Q: The starting design is a nanobody against a prolyl-tRNA synthetase associated domain-containing protein from Alphaproteobacteria.

Target: MSEEALRAAFADHGLAWNVLEHPAVFTVEESAAIHDALPGAHTKNLFLKDAGGAFWLVTVDHARRVDLKALAVAIGARKLSFGKAGDMERLLGVTPGSVTPLAAINDREGRVRVVLDAGLAEAARVNVHPLRNTATVGLPGRALLGLLADWGHEPLVATIPERAFAPPGAGAEQDAKFVPDTGGKSD

Starting nanobody: DVQLVESGGGLVQAGGSLGLSCAASGTDYDALRRGWYRQAPGKQREMVATSTYDGEIYYADSAKGRFTISRDNAKNTVYLQMNSLKPEDTAVYYCNYIGYGEDVDIEQYWGQGTQVTVSS

Folding the sequences together gives this model.
């Protein structure tokens, strides 16, 4: 539940606790310095609920554009939607913006199904939050699987499908969404 | 998609006060961060104040002690109370919303902007 418990688990697995402290970050621009300072794969983490009432924690590369319908098929979930903040706090002990696969330490009964993208599972270094959005720590993808197993999880390792890119003429690219324009959607 | 409605701008004398508000609609999900930015003529847009879901608040140095950001999550509204206004606070003020979009990506939304003019 605490950062101390994570640090102990890293030590038990022979993992260095090389934490980078930083301000809370959410956008590509805000994350750029972190990405430049830390080698390895950077992640985004999705807390989801399916129509059958199952909860899912899905970790993918930070740049992956995820299609929830295709994801549901790939992982064997019923129709997916975003899980609510109250459920993530209750089940994983984290809040929006701080979701991480390491939050499974707070779910010893395995109430949340964990999914890790196959590329991340094979990565030499995966960068994740240590239960807060003001720090980042790295570990091998296979070591992450080992920690999850110690916490009573059997994570699904799968190739997560990517949503097809929409042509720029139909709408703004993701980078254009951060241009300071007026009104509505940020393009 | 998220829609943002700003209000509260206008003309005020130096030393006066204004309150800005920005209501968000078109989403079922909590914002990761809300905020206020401003852009004076010929300058880049700059952060004024932000508030995260966890209640972390950041102010620009120029705003500290004079401006207060607050949120009403039930109304999905963020506020900026501006006191002791100075002519250099004259700018278009934009509300900022960061949250999840339809493609499970973090997206950034901006209001249309509201003019604040501080006369000497």
């Amino acid at each position: 539940m605490s950062e101390e418990a994570l640090r102990a688990a890293f030590a038990d697995h022979g993992l260095a606790w090389n934490v980078l402290e930083h301000p809370a970050v959410f956008t590509v621009e805000e994350s750029a310095a972190i990405h430049d300072a830390l080698p390895g794969a950077h992640t985004k983490n999705l807390f989801l609920k399916d129509a059958g009432g199952a909860f899912w924690l899905v970790t993918v590369d930070h740049a992956r554009r995820v299609d929830l319908k295709a994801l549901a098929v790939a992982i064997g979930a019923r129709k997916l939607s975003f899980g609510k903040a109250g459920d993530m706090e209750r089940l994983l002990g984290v809040t929006p913006g701080s979701v991480t696969p390491l939050a499974a330490i707070n779910d010893r009964e395995g109430r949340v199904r964990v999914v890790l993208d196959a590329g991340l599972a094979e990565a030499a270094r995966v960068n994740v939050h240590p239960l807060r959005n003001t720090a980042t720590v790295g570990l091998p993808g296979r070591a992450l699987l080992g920690l999850l197993a110690d916490w009573g999880h059997e994570p699904l390792v799968a190739t997560i499908p990517e949503r097809a890119f929409a042509p720029p003429g139909a709408g703004a690219e993701q980078d254009a969404k951060f241009v300071p324009d007026t009104g509505g959607k940020s393009d | 998609d998220v829609q943002l409605v700003e209000s509260g701008g206008g003309l005020v004398q130096a030393g006066g006060s204004l309150g800005l508000s920005c209501a968000a609609s078109g989403t079922d999900y909590d914002a990761l961060r809300r905020g206020w930015y401003r852009q004076a003529p010929g300058k880049q847009r700059e952060m004024v104040a932000t508030s995260t879901y966890d209640g972390e608040i950041y102010y620009a140095d120029s705003a500290k002690g004079r401006f207060t950001i607050s949120r009403d999550n039930a109304k999905n509204t963020v506020y900026l109370q501006m006191n002791s206004l100075k002519p250099e606070d004259t700018a278009v003020y934009y509300c900022n919303y960061i949250g999840y979009g339809e493609d499970v990506d973090i997206e950034q939304y901006w209001g249309q902007g509201t003019q604040v003019t501080v006369s000497s």

How does it sit?

A: Every structure and binding outcome here is computed, not measured, and numbering runs sequentially along each chain rather than by an antibody scheme.

In CDR1 and CDR2, the binder's L32, R33 and T52 gather around the target's F26, with R33 also forming a salt bridge to target E30. Binder Y53 lies against target A85, T95 and P96, and the backbone of binder D28 hydrogen-bonds to target K84. From CDR3, I98 joins the group at F26, while Y100 and V104 meet target F82, as does CDR1's Y29. Binder D103 pairs with target R163, and D105 with target K44 and R65.

Q: The first step is D105→T. Does this variant hold on to the target more tightly?

A: Seemingly not; its predicted grip loosens, and the starting design remains the current lead. Threonine cannot replace this CDR3 aspartate's salt bridges to target K44 and R65, and the model no longer places the binder reliably. That suggests this basic patch needs a negative partner.

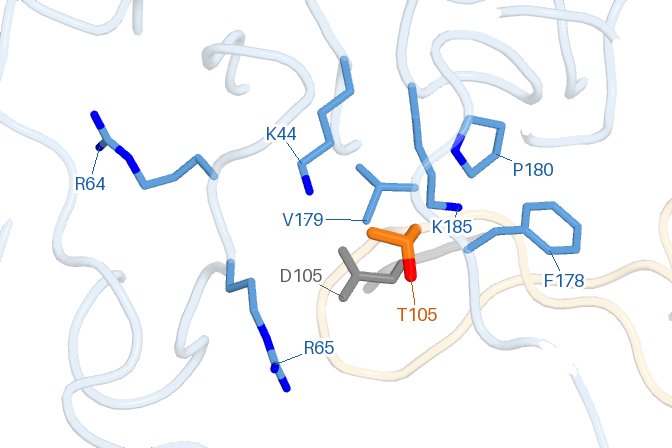
D105→T near target K44 and R65, with the old side chain gray, the new one orange and target residues blue. Dashes in these pictures mark polar contacts in a single prediction; the discussion ignores those that don't recur across predictions.

Q: In the model, does D28→T + L32→F + E56→T + I98→V tighten or loosen the complex?

A: Neither; the modelled complex is about as tight, so none is kept. Binder F32 adds target G97 to leucine's contacts with F26 and P96, while V98 trades target F26 for T27. Binder T28 only grazes target K84, and position 56 has no steady contact either way. Binder D30 gains a hydrogen bond to target A85's backbone, but D54 loses one to target T95. Gains and losses may cancel.

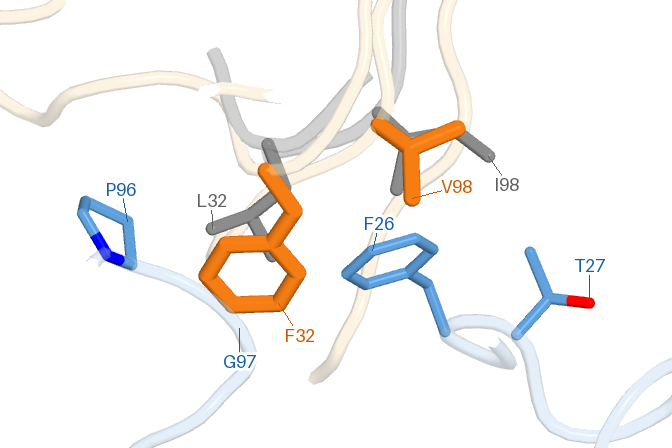
L32→F and I98→V with target F26, T27, P96 and G97.

Q: Would you expect Y29→M + D30→L + L32→S + I98→L to help the binder engage the target?

A: No, it should hinder engagement, and the set is dropped. Methionine removes a ring from target F82, and small, polar serine offers target F26 and P96 less nonpolar surface than leucine does. Either could cost, but the binder's position becomes uncertain, and the changes beside target A85 and F26, at 30 and 98, may matter too.

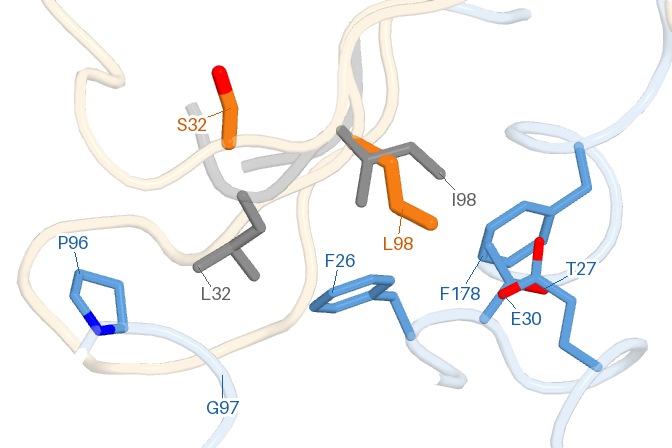
I98→L and L32→S, overlaid on the starting pose, near target F26 and P96.

Q: Will the target be bound less tightly after D28→K + Y29→L + L32→Y + I98→M?

A: Yes, less tightly by prediction, so the current lead stands. Binder K28 brings a positive charge near target K84, which may repel it. The other substitutions reshape contacts with target F82, F26 and P96. Without a dependable modelled complex, no single cause emerges.

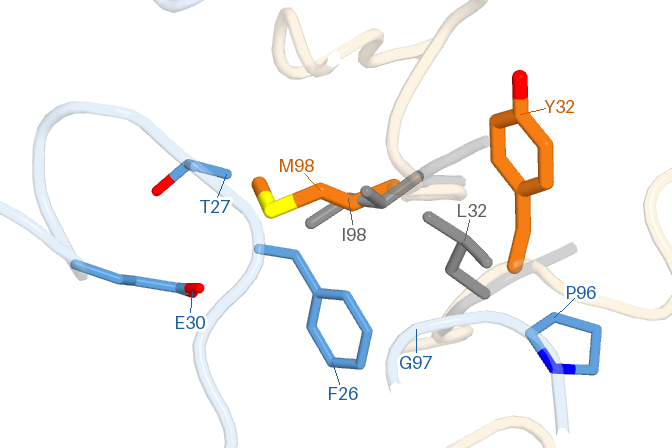
I98→M and L32→Y, overlaid on the starting pose, near target F26 and P96.

Q: Comment on whether D30→E + L32→Y + Y58→F + I98→V favours or disfavours binding.

A: It disfavours predicted binding and is set aside. Binder D30 and Y58 only brush target A85 and A24 beforehand, and the variant finds no clear placement. Both sets containing Y32 fare worse, so its hydroxyl may suit the nonpolar surface of target F26 and P96 poorly, though neither isolates it.

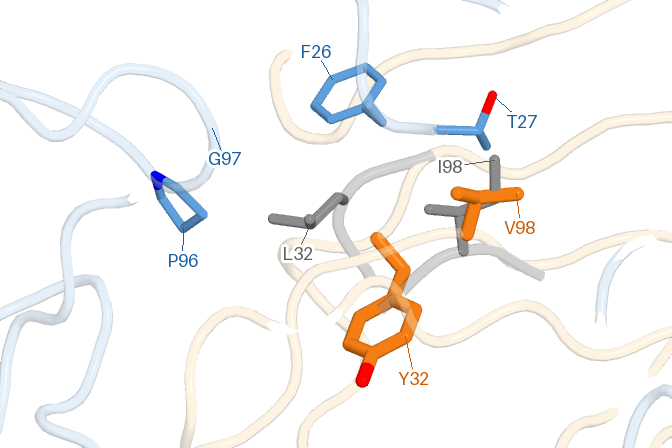
L32→Y and I98→V, overlaid on the starting pose, near target F26, T27 and P96.

Q: Does the Y29→S + Y58→S + Y100→N + G101→N variant hold on more tightly?

A: Seemingly not; the computed grip weakens and the docking becomes uncertain, so the current lead stays. Binder Y29 and Y100 both rest against target F82, with G101 at its edge. Replacing both rings with small polar groups plausibly leaves F82 poorly covered, but the four effects cannot be separated.

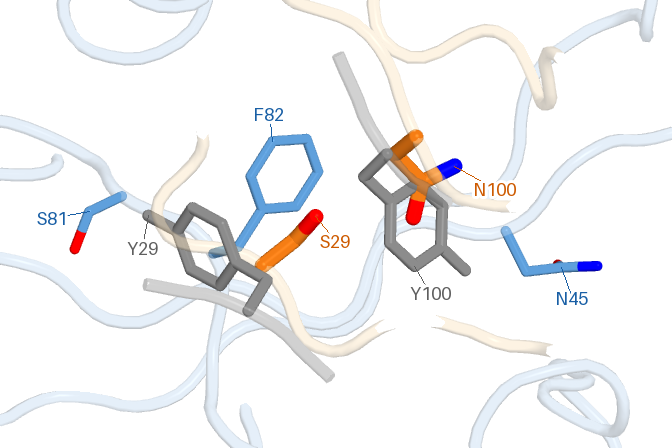
Y29→S and Y100→N near target N45, S81 and F82.

Q: Does Y53→E tighten or loosen the modelled complex?

A: It loosens the modelled complex and is not retained. This CDR2 tyrosine covers target A85, T95 and P96 and hydrogen-bonds to target E89. Glutamate gives up the ring and brings a like charge near E89, which probably explains why the model cannot settle on a pose.

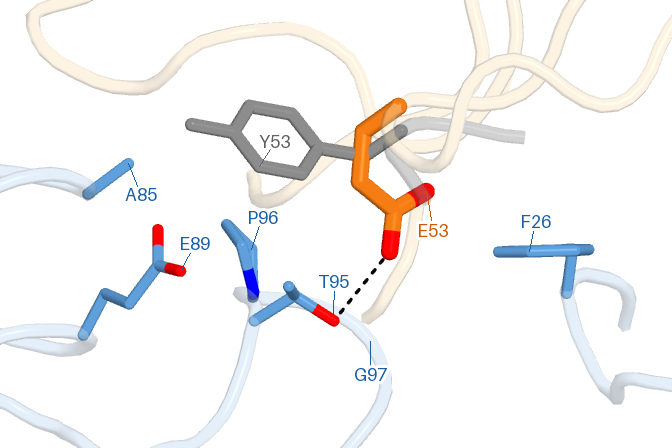
Y53→E near target A85, E89, T95 and P96.

Q: Would you expect Y29→S + A31→P + Y53→W + V104→A to help engagement?

A: Yes, it should help greatly, and this variant becomes the current lead. Binder A104 meets target L46 and F82, where valine meets V66, L68 and F82, so the smaller residue may let CDR3 seat differently. Binder S29 still touches F82. W53 keeps tyrosine's packing partners but loses the bond to target E89.

Binder P31 lightly touches target P96 and may stiffen CDR1, while D30 gains a hydrogen bond to target A85's backbone. The gain belongs to the four substitutions as a group.

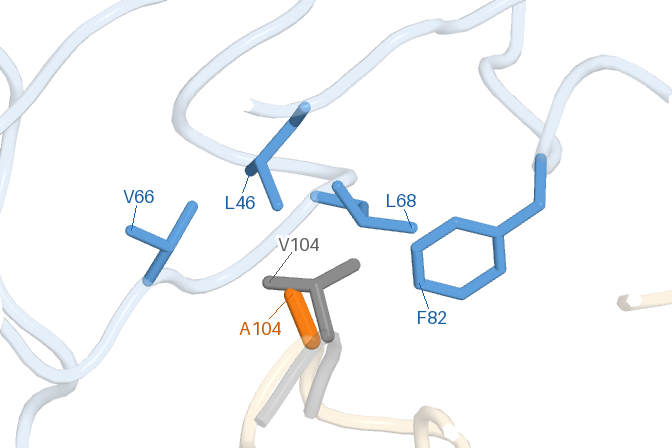
V104→A with target L46, V66, L68 and F82.

Q: Will the target be bound less tightly after D30→M + R33→F + W53→M + D103→F?

A: Yes, far less tightly in the prediction, and all four are discarded. Binder D30's bond to target A85 is at stake, along with R33's salt bridge to target E30 and D103's to target R65 and R163. Nonpolar side chains cannot supply these, and position 53 also loses its ring. Together, those losses could explain the lack of a credible complex.

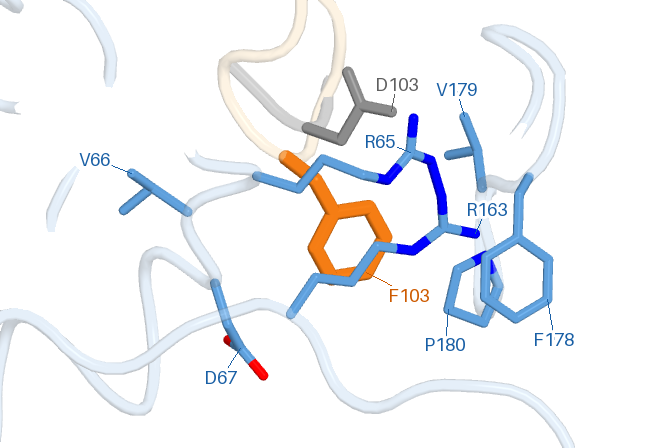
D103→F near target R65, R163 and F178.

Q: Comment on whether D28→W + W53→I + D103→Y + A104→F favours binding.

A: It strongly disfavours modelled binding, so the current lead is unchanged. Phenylalanine may be too large for the space binder A104 occupies against target L46 and F82. The set also removes the ring over target P96 and the acid beside target R163, and adds bulk near target K84. With no trustworthy placement, crowding is only one candidate.

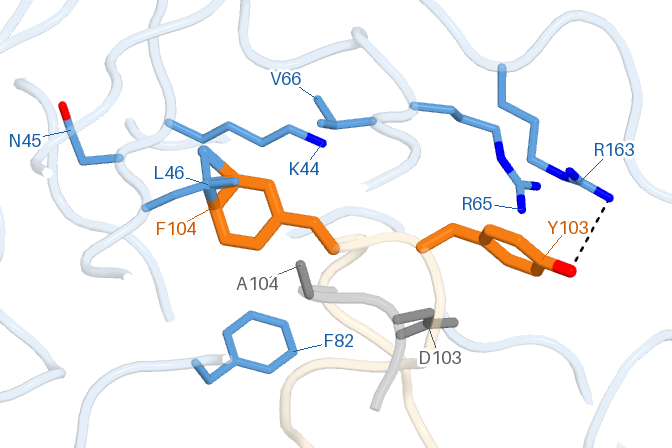
A104→F and D103→Y near target L46, R65, F82 and R163.

Q: Does the D103→Q variant hold on more tightly?

A: Seemingly not; its predicted grip stays similar, and D103 is retained. Glutamine loses the salt bridges to target R65 and R163 but still lies against R163. The charge at this CDR3 position therefore looks dispensable, at least with a polar replacement and binder D105 nearby.

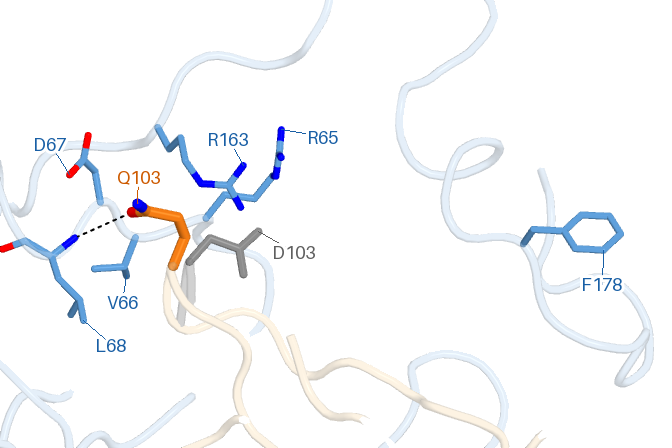
D103→Q near target R65 and R163.

Q: In the model, does W53→Y tighten or loosen the complex?

A: Neither; the modelled complex is essentially unchanged, and W53 stays. Both rings cover target A85, T95 and P96, so either aromatic seems adequate. This reversal also suggests that the earlier large gain comes mainly from somewhere among binder S29, P31 and A104.

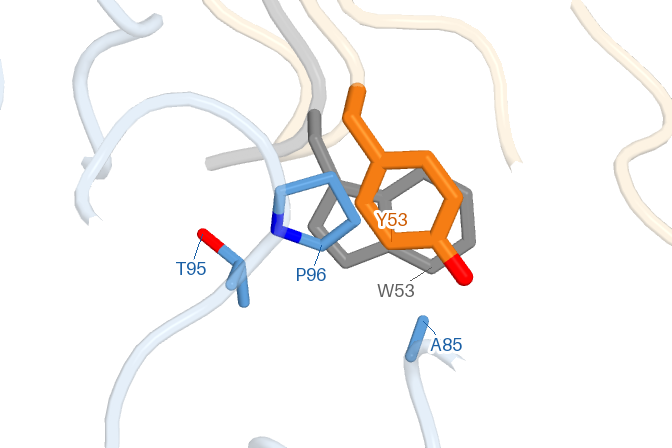
W53→Y with target A85, T95 and P96.

Q: Would you expect D30→H + L32→I + D103→E + Y109→M to help engagement?

A: No, it should hinder it severely, and the set is rejected. Binder E103 keeps the charge facing target R65 and R163, and Y109 has no steady target contact to lose. Histidine may disrupt binder D30's bond to target A85's backbone, or isoleucine's branching may fit poorly against target F26 and P96. No reliable pose is available to decide.

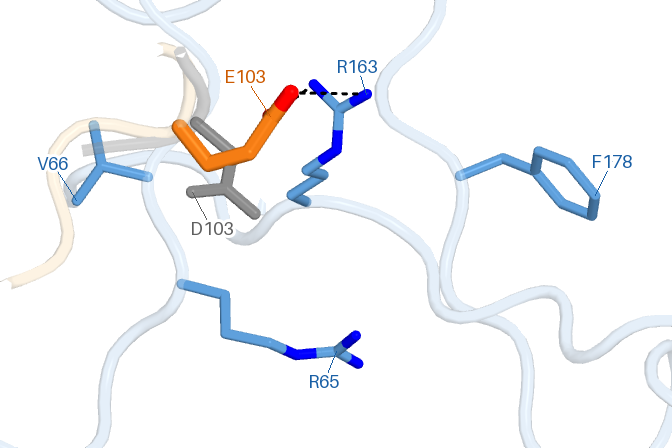
D103→E near target R65 and R163.

Q: Will the target be bound less tightly after D105→E?

A: No, about equally tightly as computed, so the current lead keeps D105. Glutamate preserves the salt bridge to target K44, and its longer chain also rests against target R65. Taken with the threonine result, this suggests that charge matters more here than length.

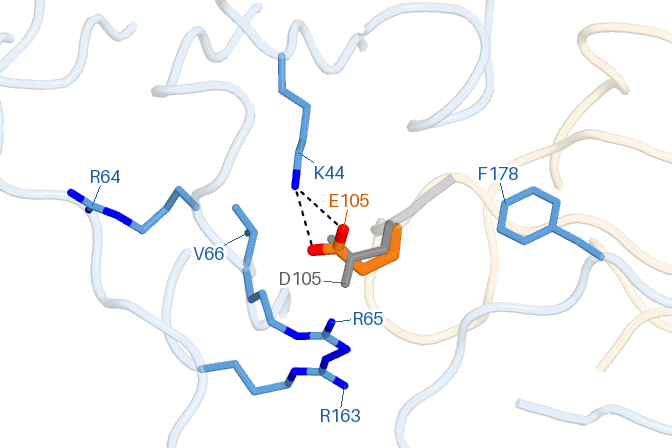
D105→E near target K44 and R65.

Q: Comment on whether L32→F favours or disfavours binding.

A: It favours predicted binding, and the variant becomes the current lead. Phenylalanine keeps leucine's contacts with target F26 and P96 and reaches G97 too, so its flat ring probably covers this surface more fully. Binder D30 also gains contact with target P96, and I98 with target T27. In the earlier set containing F32, companion substitutions or the different background may mask this benefit.

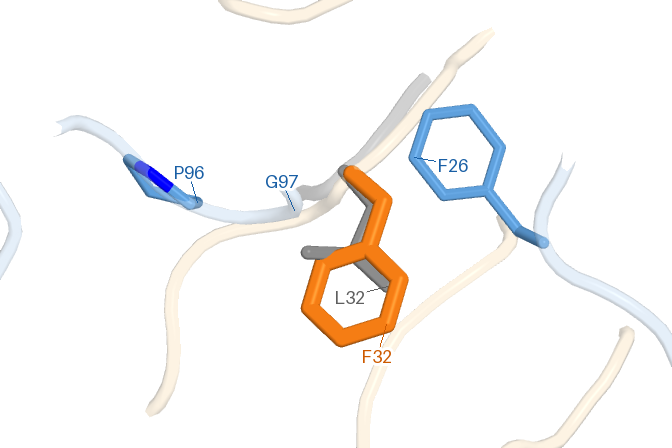
L32→F with target F26, P96 and G97.

Q: Which design is best overall?

A: The one carrying Y29→S + A31→P + L32→F + Y53→W + V104→A. It is predicted to bind far better than the start, with a confidently modelled interface.

Final nanobody: DVQLVESGGGLVQAGGSLGLSCAASGTDSDPFRRGWYRQAPGKQREMVATSTWDGEIYYADSAKGRFTISRDNAKNTVYLQMNSLKPEDTAVYYCNYIGYGEDADIEQYWGQGTQVTVSS

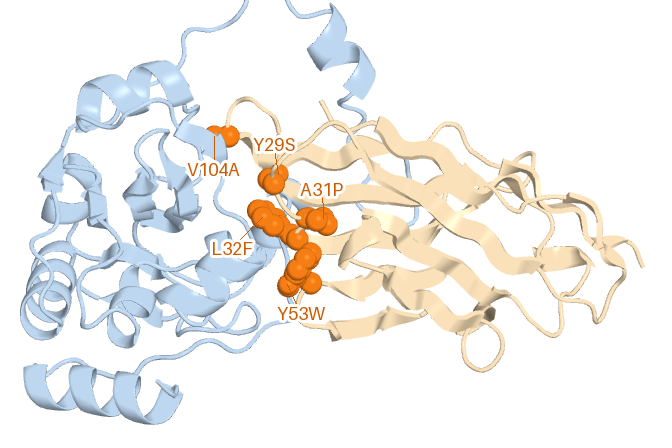
The whole final complex, with the target pale blue, the binder pale orange and side chains that differ from the start as orange spheres.

Q: What does this target want from a binder?

A: The predictions favour aromatic cover for the target's F26 and P96 region: phenylalanine at binder 32, and tryptophan or tyrosine at 53. They also favour an acid at 105, aspartate or glutamate, facing target K44, whereas 103 accepts neutral glutamine.

The best model has a small A104 against target L46 and V66, with S29 and P31 in CDR1, though these three are supported only as a group. It retains binder Y100 against target L46 and F82, I98 against F26 and T27, R33 paired with target E30, and D30 bonded to target A85's backbone.

The predictions argue against glutamate at 53 and threonine at 105. Less certainly, since the evidence comes from combined substitutions, they discourage bulk at 104, serine or tyrosine at 32, replacing D30, and stripping both rings from target F82.